# Replacements in an antibody Fv against a DUF1858 domain-containing protein

The target was a DUF1858 domain-containing protein from a Candidatus Bathyarchaeota archaeon.

Target sequence: MSKEKITENTTLEEILKHPETSSVLVKHGIYCPTCPYARFEMAMLKISDVARSYGANLDVLLKELNEAVEKGQ

Starting Fv, with VH and VL each numbered sequentially: VH: EVQLVQSGAEVKKPGASVKVSCKASGFSSKDKYVHWVRQRPGQGLEWIGWIDASDGETMFDPKFQGKARITVDASISTAYLELSRLRSDDTAVYYCSRNAYSYWGQGTLVTVSS VL: AVVMTQTPLSLPVTLGQPASISCKSSQSLEHGKPLVSLNWFQQRPGQSPKRLIYLLLILDSGVPDRFSGSGSGTDFTLKISRVEAEDLGVYYCWQSLDDIITFGQGTKLEIK

Structure prediction before any mutation:
Amino acid sequence: MSKEKITENTTLEEILKHPETSSVLVKHGIYCPTCPYARFEMAMLKISDVARSYGANLDVLLKELNEAVEKGQ
Amino acid sequence: EVQLVQSGAEVKKPGASVKVSCKASGFSSKDKYVHWVRQRPGQGLEWIGWIDASDGETMFDPKFQGKARITVDASISTAYLELSRLRSDDTAVYYCSRNAYSYWGQGTLVTVSS
Amino acid sequence: AVVMTQTPLSLPVTLGQPASISCKSSQSLEHGKPLVSLNWFQQRPGQSPKRLIYLLLILDSGVPDRFSGSGSGTDFTLKISRVEAEDLGVYYCWQSLDDIITFGQGTKLEIK
């Protein structure tokens, strides 16, 4: 599988295609496994917008998400 | 340029059907949901339903179930809203919207009168 | 279906003053989670609706920071810190918690 780097412009939908990222998102207060039906929003929702608005440290989050994806490959 | 262009205004008699189109350009293939919303004269917004363009799954507000049909022709990047058994209280502006409501069509006035 | 109730339905304002619009849902839009499926549209006279705020707190691109969303559970608020003429129009809250989208009735922001 190709190795795609998660960036500030990567959507939540793309991130969640990697099941190993869900625990990282939860740690940073971003992911809800029983949430919603905001699924059309997740396809277009950039991780940077969520992190900024919900007070997550974007740099730490991106590093940990990429580490989780690399480890799961 | 990202754009949603809807078909022109329609005048229909009660009992007829109408099919409104919404042509998309400049959208990512990841942007797969199309929503339809109407606004009757002097009133608020009413959600009709959505379609997932990737697999054709639809969802409707119960009051539009059986009255509205939403389809997509992916080859021309166009979504359709079809309303049947039109009544005078179906007179409204009908909007399409994509990208979780960040882009809206210009609206299509459908007038139902005898 | 989740019922969304806005108050007031009409809000007379003075330019330069703050404005506040309330939206209440018939059930919680959160389940102990940070992302809240409460959103706001703005519709200026004669125009299509415009997404203003989504997932409670996120301002859409180009929306000035005088707009803010807040709330929790079933009680939500849209605030404009200083109303400008371009802010006049109708504001709708809407929920995206489930597959069926529901809107508030709208709040018309108009000059006193």

All structures and binding outcomes described here were computed, and none was measured in an experiment.

## Step 1: VH K30N

VH K30, in CDR-H1, lay against target E14 and formed a salt bridge with it. Its replacement by asparagine was predicted to be tolerated, without gain, so the starting design remained the running best. N30 hydrogen-bonded to target E14 and K17, perhaps compensating for the salt bridge, while VL contacts with target Y54 and D49 were lost.

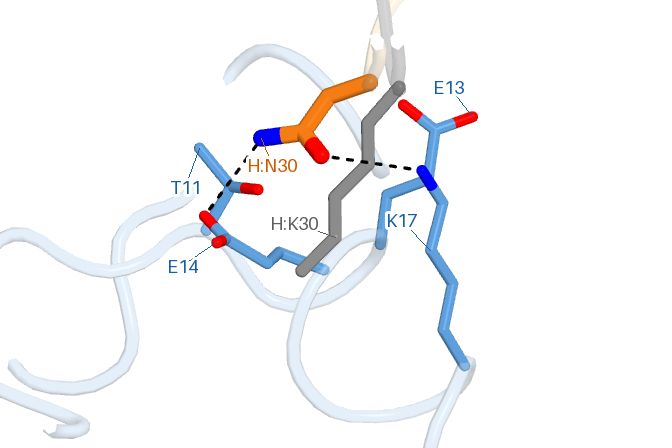
VH K30N near target E14 and K17, with the old binder laid onto the new pose (old side chain gray, new one orange, target residues blue). In every panel, a dashed line is a polar contact in that particular model; some don't hold up in repeat predictions, and the text doesn't count them.

## Step 2: VH Y33P + VL L35V

VH Y33 rested against target R39 and F40, whereas VL L35, in CDR-L1, had no consistent partner. The pair was computed to be about neutral and was not kept. The variant could not be placed reliably on the target, so contacts could not explain why losing the ring cost so little.

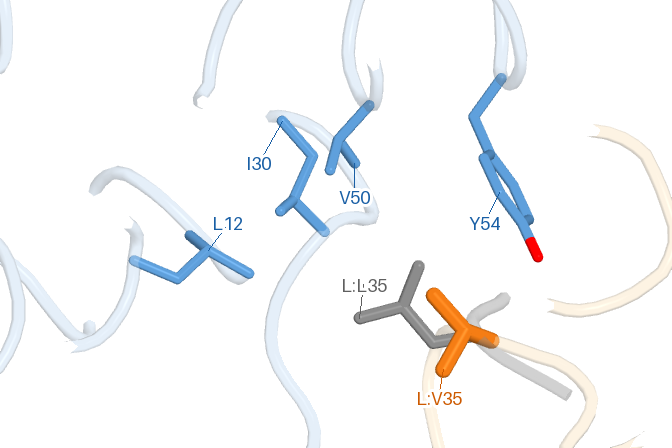
VL L35V near target V50 and Y54, with the variant laid onto the earlier pose.

## Step 3: VH K32R

VH K32, in CDR-H1, only grazed target E13. With arginine there, the modelled interaction got stronger, and the variant became the running best. R32 formed a salt bridge with E13. Arginine keeps lysine's charge but ends in a broad guanidinium group, which probably reached the carboxylate more easily.

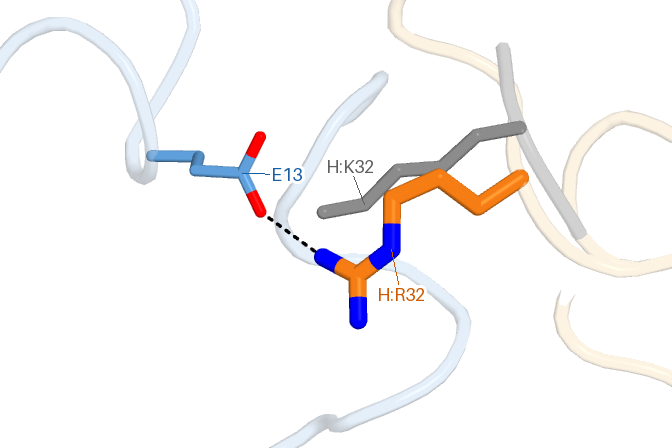
VH K32R beside target E13.

## Step 4: VL D99Y

In CDR-L3, VL D99 lay against target R39 in a salt bridge. Tyrosine was predicted to be damaging and was discarded. No dependable pose emerged, but a bulky neutral ring would be expected to forfeit the charge pairing with the arginine.

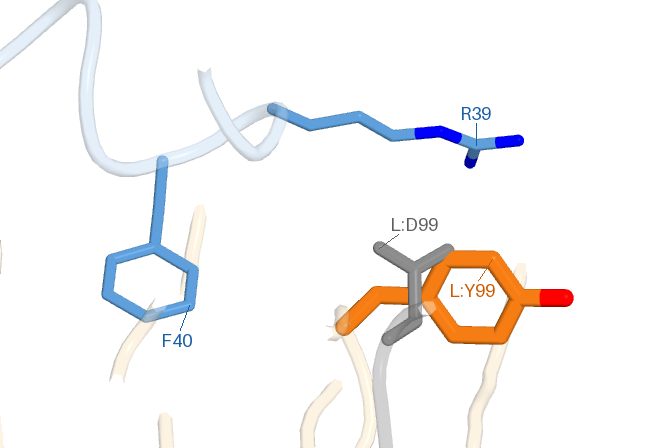
VL D99Y with target R39 and F40.

## Step 5: VH D31E

VH D31, in CDR-H1, made marginal contact with target M44. Lengthening it to glutamate was computed to be unfavorable, and aspartate stayed. The variant's placement was uncertain, and so faint an original contact did not explain the cost of one added methylene.

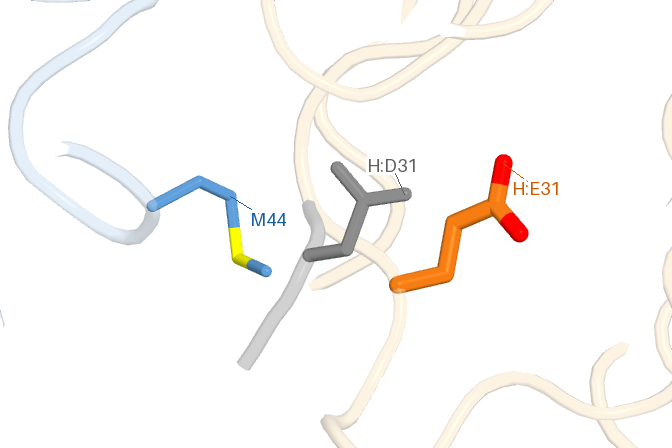
VH D31E near target M44, with the variant superimposed on the earlier pose.

## Step 6: VH Y33V

Valine replaced VH Y33, the CDR-H1 ring against target R39 and F40. The modelled interaction got weaker, and tyrosine was retained. The new contacts could not be established. A short, branched side chain may have covered those residues poorly, although the neutral result with proline in step 2, alongside another replacement, argued against size as the whole explanation.

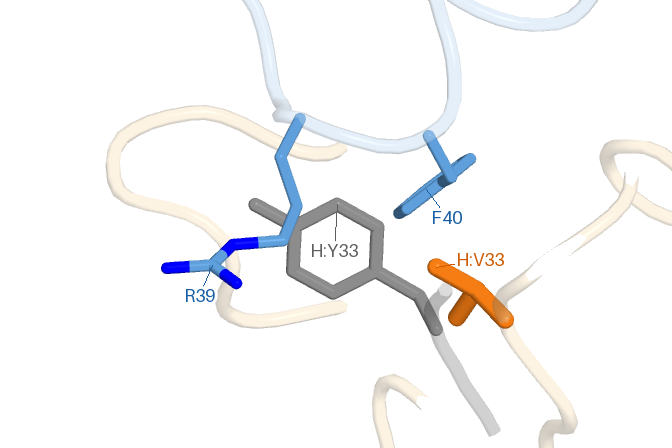
VH Y33V with target R39 and F40.

## Step 7: VH S28G + VL L35F

VH S28, in CDR-H1, had no stable target contact, while VL L35 touched target V50 and Y54 in the running best. Together the replacements were predicted to be tolerated, but they were not carried forward.

G28 remained unengaged, and the pose shifted, with F35 meeting target Y37 and L45. Hydrogen bonds appeared from the VH K30 backbone to target K17 and from VL H31 to the backbone of target P36, and VL L55 reached target M44. However, VH R32 lost its salt bridge to target E13, and VH A100 left target F40. Gains and losses apparently cancelled.

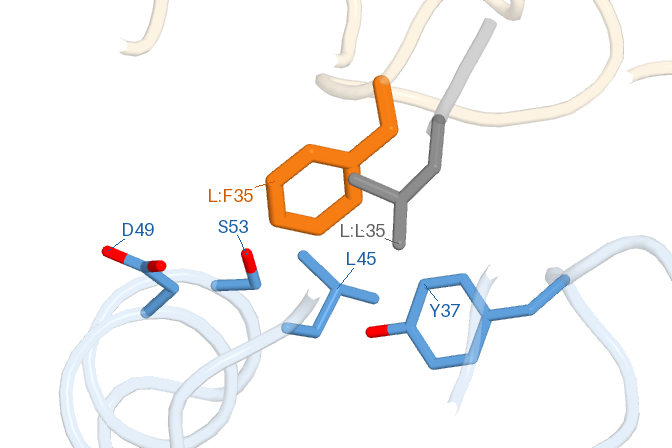
VL L35F near target Y37 and L45, with the old binder laid onto the new pose.

## Step 8: VH H35I + VL I58F

VH H35, in CDR-H1, contacted target F40, and VL I58, in CDR-L2, contacted target D49. This combination was computed to be unfavorable and was dropped. No reliable arrangement was found. A poorer fit around F40 or crowding near D49 was plausible, but the effects could not be separated.

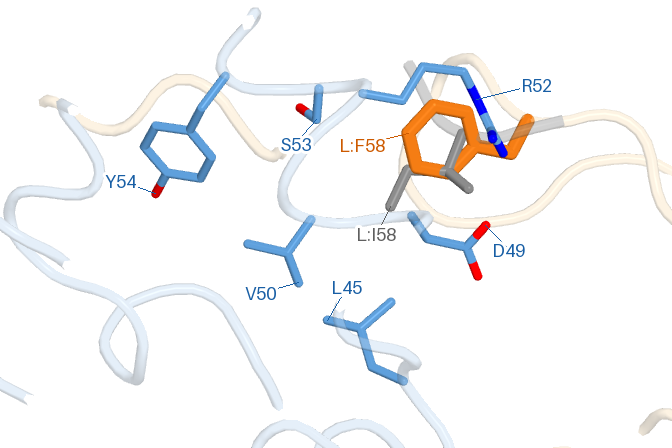
VL I58F with target D49, R52 and their neighbors.

## Step 9: VL Y54V + VL L59Q

The framework residue VL Y54 lay against target E41, while VL L59, in CDR-L2, had no regular partner. Replacing both made the modelled interaction weaker, leaving the running best unchanged. The pose was unresolved. Loss of the tyrosine's contact surface was a possible cause, though an indirect effect of Q59 could not be excluded.

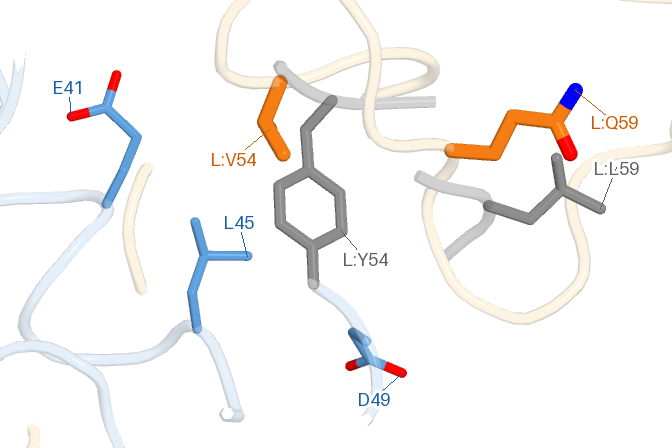
VL Y54V + VL L59Q with target E41, L45 and D49.

## Step 10: VH W50R

The indole of VH W50, in CDR-H2, rested against target R39 and F40. Arginine was predicted to be damaging and was not adopted. Although its position was uncertain, it probably removed a broad aromatic surface while bringing positive charge toward the positive R39.

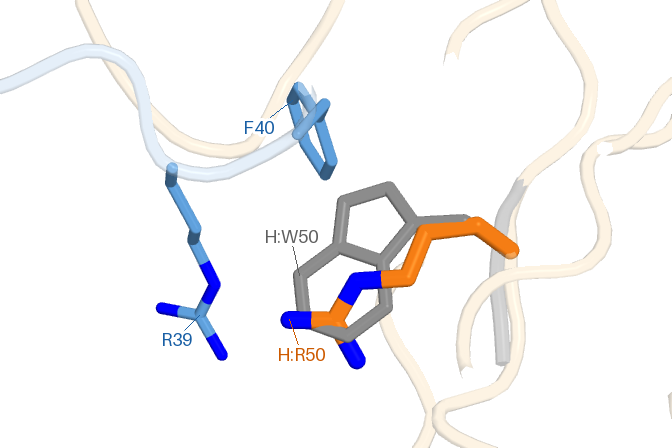
VH W50R near target R39 and F40, with the variant laid onto the earlier pose.

## Step 11: VH N99I

VH N99, in CDR-H3, touched target M44. Isoleucine was computed to be unfavorable, so asparagine remained. No trustworthy pose showed why a nonpolar residue fared poorly beside methionine. Its branching, or the loss of the amide, may have disturbed the loop.

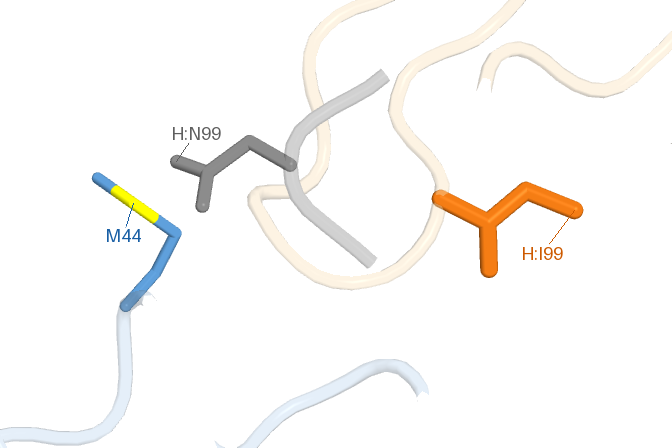
VH N99I near target M44, with the variant overlaid on the earlier pose.

## Step 12: VL L35P

Proline replaced VL L35, which lay against target V50 and Y54. The modelled interaction got much stronger, and this variant, also carrying VH K32R, became the running best.

P35 contacted target S53 and Y54. Elsewhere, VH Y101 gained contact with target F40, VL S37 with target Y37, and VL Y54 with target D49. Proline restricts the backbone, so it may have held CDR-L1 in a shape that seated the whole Fv better. That would fit the absence of gain with valine or phenylalanine here, although both were tried only in pairs.

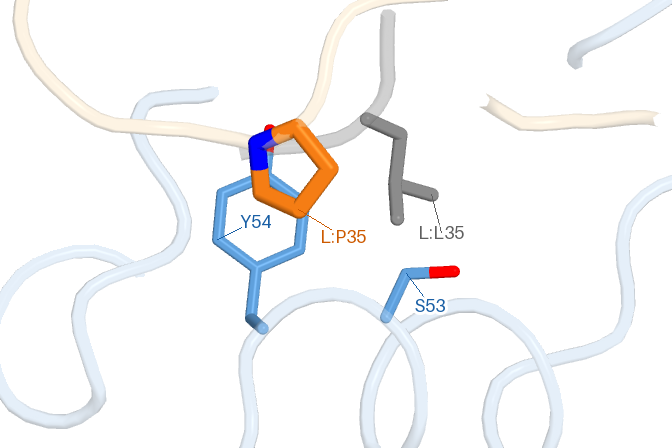
VL L35P near target S53 and Y54, with the old binder laid onto the new pose.

## Step 13: VH Y101F + VL Y54D

VH Y101, in CDR-H3, touched target F40. VL Y54 lay across target L45 and D49 and hydrogen-bonded to the latter. The pair was predicted to be damaging and was set aside.

F101 still met F40, but D54 sat close to the likewise negative target E41. VL S37 lost its hydrogen bond to E41, VL L55 lost target D49, and VL P35 exchanged target S53 for Y37. Repulsion seemed the likelier cause, though this step alone could not assign it.

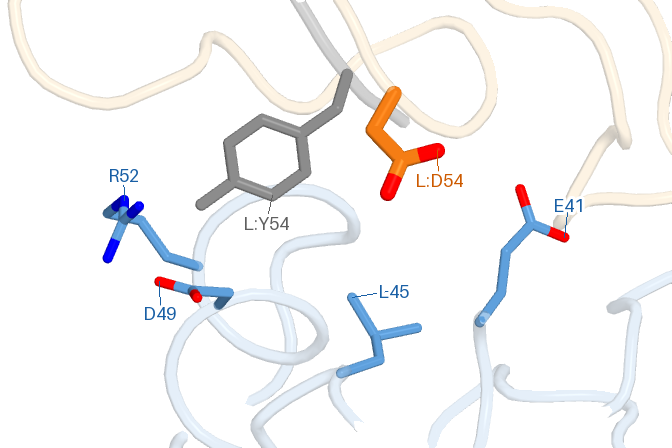
VL Y54D with target E41, L45, D49 and R52.

## Step 14: VH Y33F

VH Y33 now contacted target R39, F40 and A43. Removal of its hydroxyl was predicted to be tolerated, with no advantage, and the running best kept tyrosine. F33 touched the same residues, suggesting that the hydroxyl contributed little.

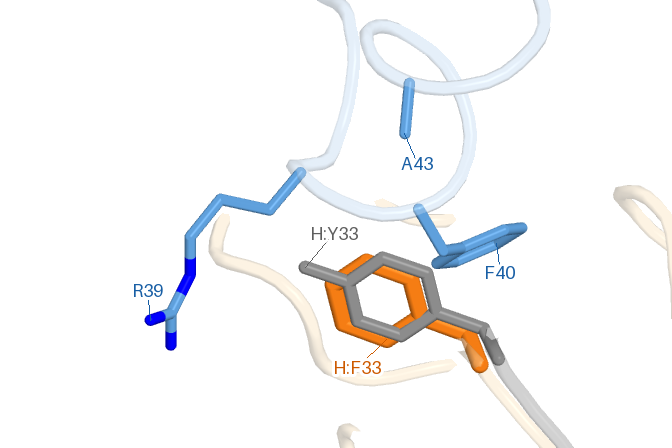
VH Y33F with target R39, F40 and A43.

## Step 15: VL Y54D

VL Y54, with its contacts to target L45 and D49, was replaced by aspartate alone. The change was computed to be strongly unfavorable and was rejected. D54 again lay near target E41. VL P35 lost target S53 and VL L55 lost target D49, although VH W50 gained target F40.

This replacement was thus sufficient for a predicted loss, probably by combining repulsion with removal of the ring and its hydrogen bond. The contacts did not explain why the loss was milder in step 13.

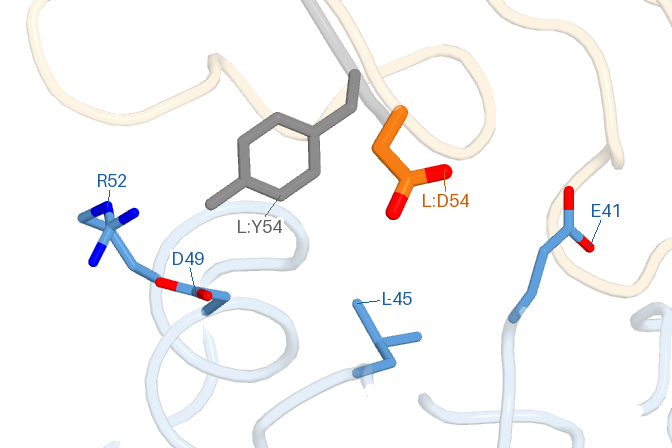
VL Y54D alone, with target E41, L45, D49 and R52.

## Step 16: VL D99T

VL D99 touched target A38 and R39, holding R39 by both a salt bridge and a hydrogen bond to its backbone. With threonine, the modelled interaction got much weaker, and aspartate was kept. The variant had no reliable placement. Since a small neutral residue and a large one (step 4) both fared poorly, the missing carboxylate was the likely common cause.

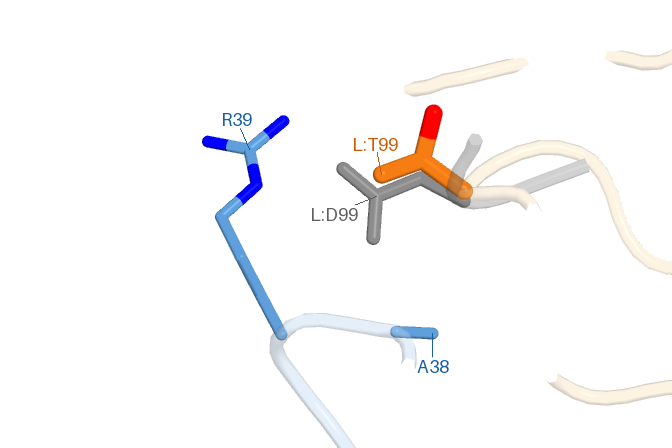
VL D99T near target A38 and R39, with the variant laid onto the earlier pose.

## Step 17: VL P34I

VL P34, in CDR-L1, merely brushed target Y54. Isoleucine was predicted to be severely damaging and was not retained. The pose was uncertain, and the slight original contact could not account for the effect. P34 may have helped the adjacent P35 shape the loop.

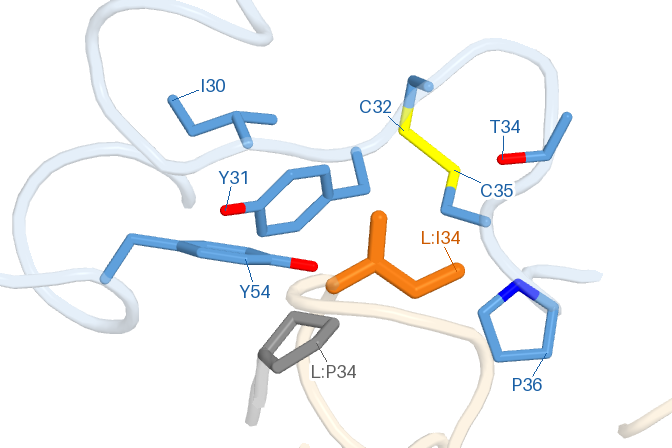
VL P34I near target P36 and Y54, with the variant superimposed on the earlier pose.

## Step 18: VH A100N + VL L57F

VH A100, in CDR-H3, contacted target F40 and M44, while VL L57, in CDR-L2, scarcely reached target S53. The pair was predicted to be advantageous and entered the running best.

N100 lay against target E41, and F57 against target R52 and S53. VH W50 gained target F40, while VH Y101 lost it and VL S37 lost target Y37. The larger ring may have covered more of the target helix, and the amide may have suited the polar E41, but neither replacement was tested alone.

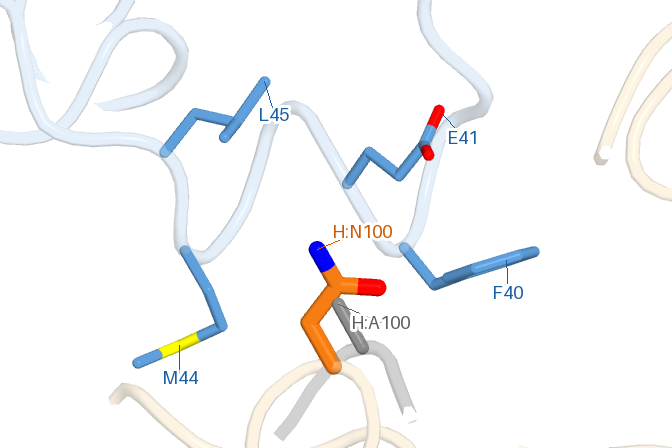
VH A100N with target F40, E41, M44 and L45.

## The design with VH K32R + VH A100N + VL L35P + VL L57F

The best design overall carried these four replacements. Its modelled interaction was much stronger than that of the starting Fv, and its interface was predicted with moderate confidence.

Final sequence: VH: EVQLVQSGAEVKKPGASVKVSCKASGFSSKDRYVHWVRQRPGQGLEWIGWIDASDGETMFDPKFQGKARITVDASISTAYLELSRLRSDDTAVYYCSRNNYSYWGQGTLVTVSS VL: AVVMTQTPLSLPVTLGQPASISCKSSQSLEHGKPPVSLNWFQQRPGQSPKRLIYLLFILDSGVPDRFSGSGSGTDFTLKISRVEAEDLGVYYCWQSLDDIITFGQGTKLEIK

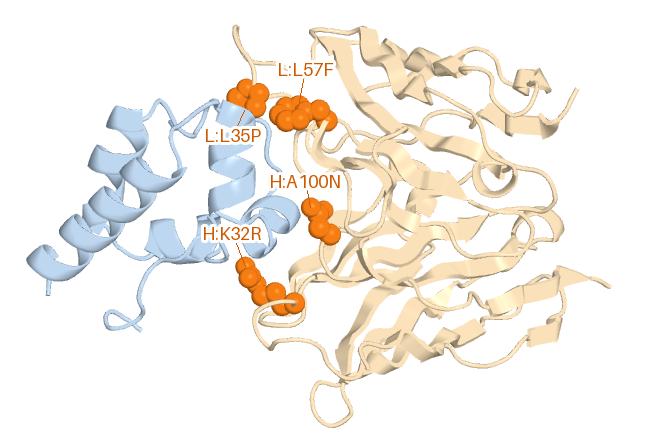
The final complex, with the target pale blue, the binder pale orange and side chains that differ from the start as orange spheres.

## What the predictions favored

Around target R39 and F40, the predictions favored acids beside a largely aromatic surface. VL D99 and VH E57 paired with R39, while VH Y33, H35 and W50 and VL I101 surrounded F40. Tyrosine and phenylalanine served about equally at VH 33. At target E13 and E14, arginine was preferred to lysine at VH 32, whereas VH 30 accepted lysine or asparagine.

Target E41 received hydrogen bonds from the small polar VL S37 and S96. The neighboring surface of target L45, D49, R52 and S53 suited tyrosine at VL 54 and nonpolar side chains at VL 55, 57 and 58, with VL F57 favored in combination with VH N100. In CDR-L1, proline was preferred at both VL 34 and 35, probably for loop shape.

The predictions argued most strongly against removing the acid at VL 99, placing an acid at VL 54 near target E41, and exchanging VL P34 for isoleucine. They also disfavored VH W50R, Y33V, N99I and even the conservative D31E, so a light contact did not mean that a position was free to change.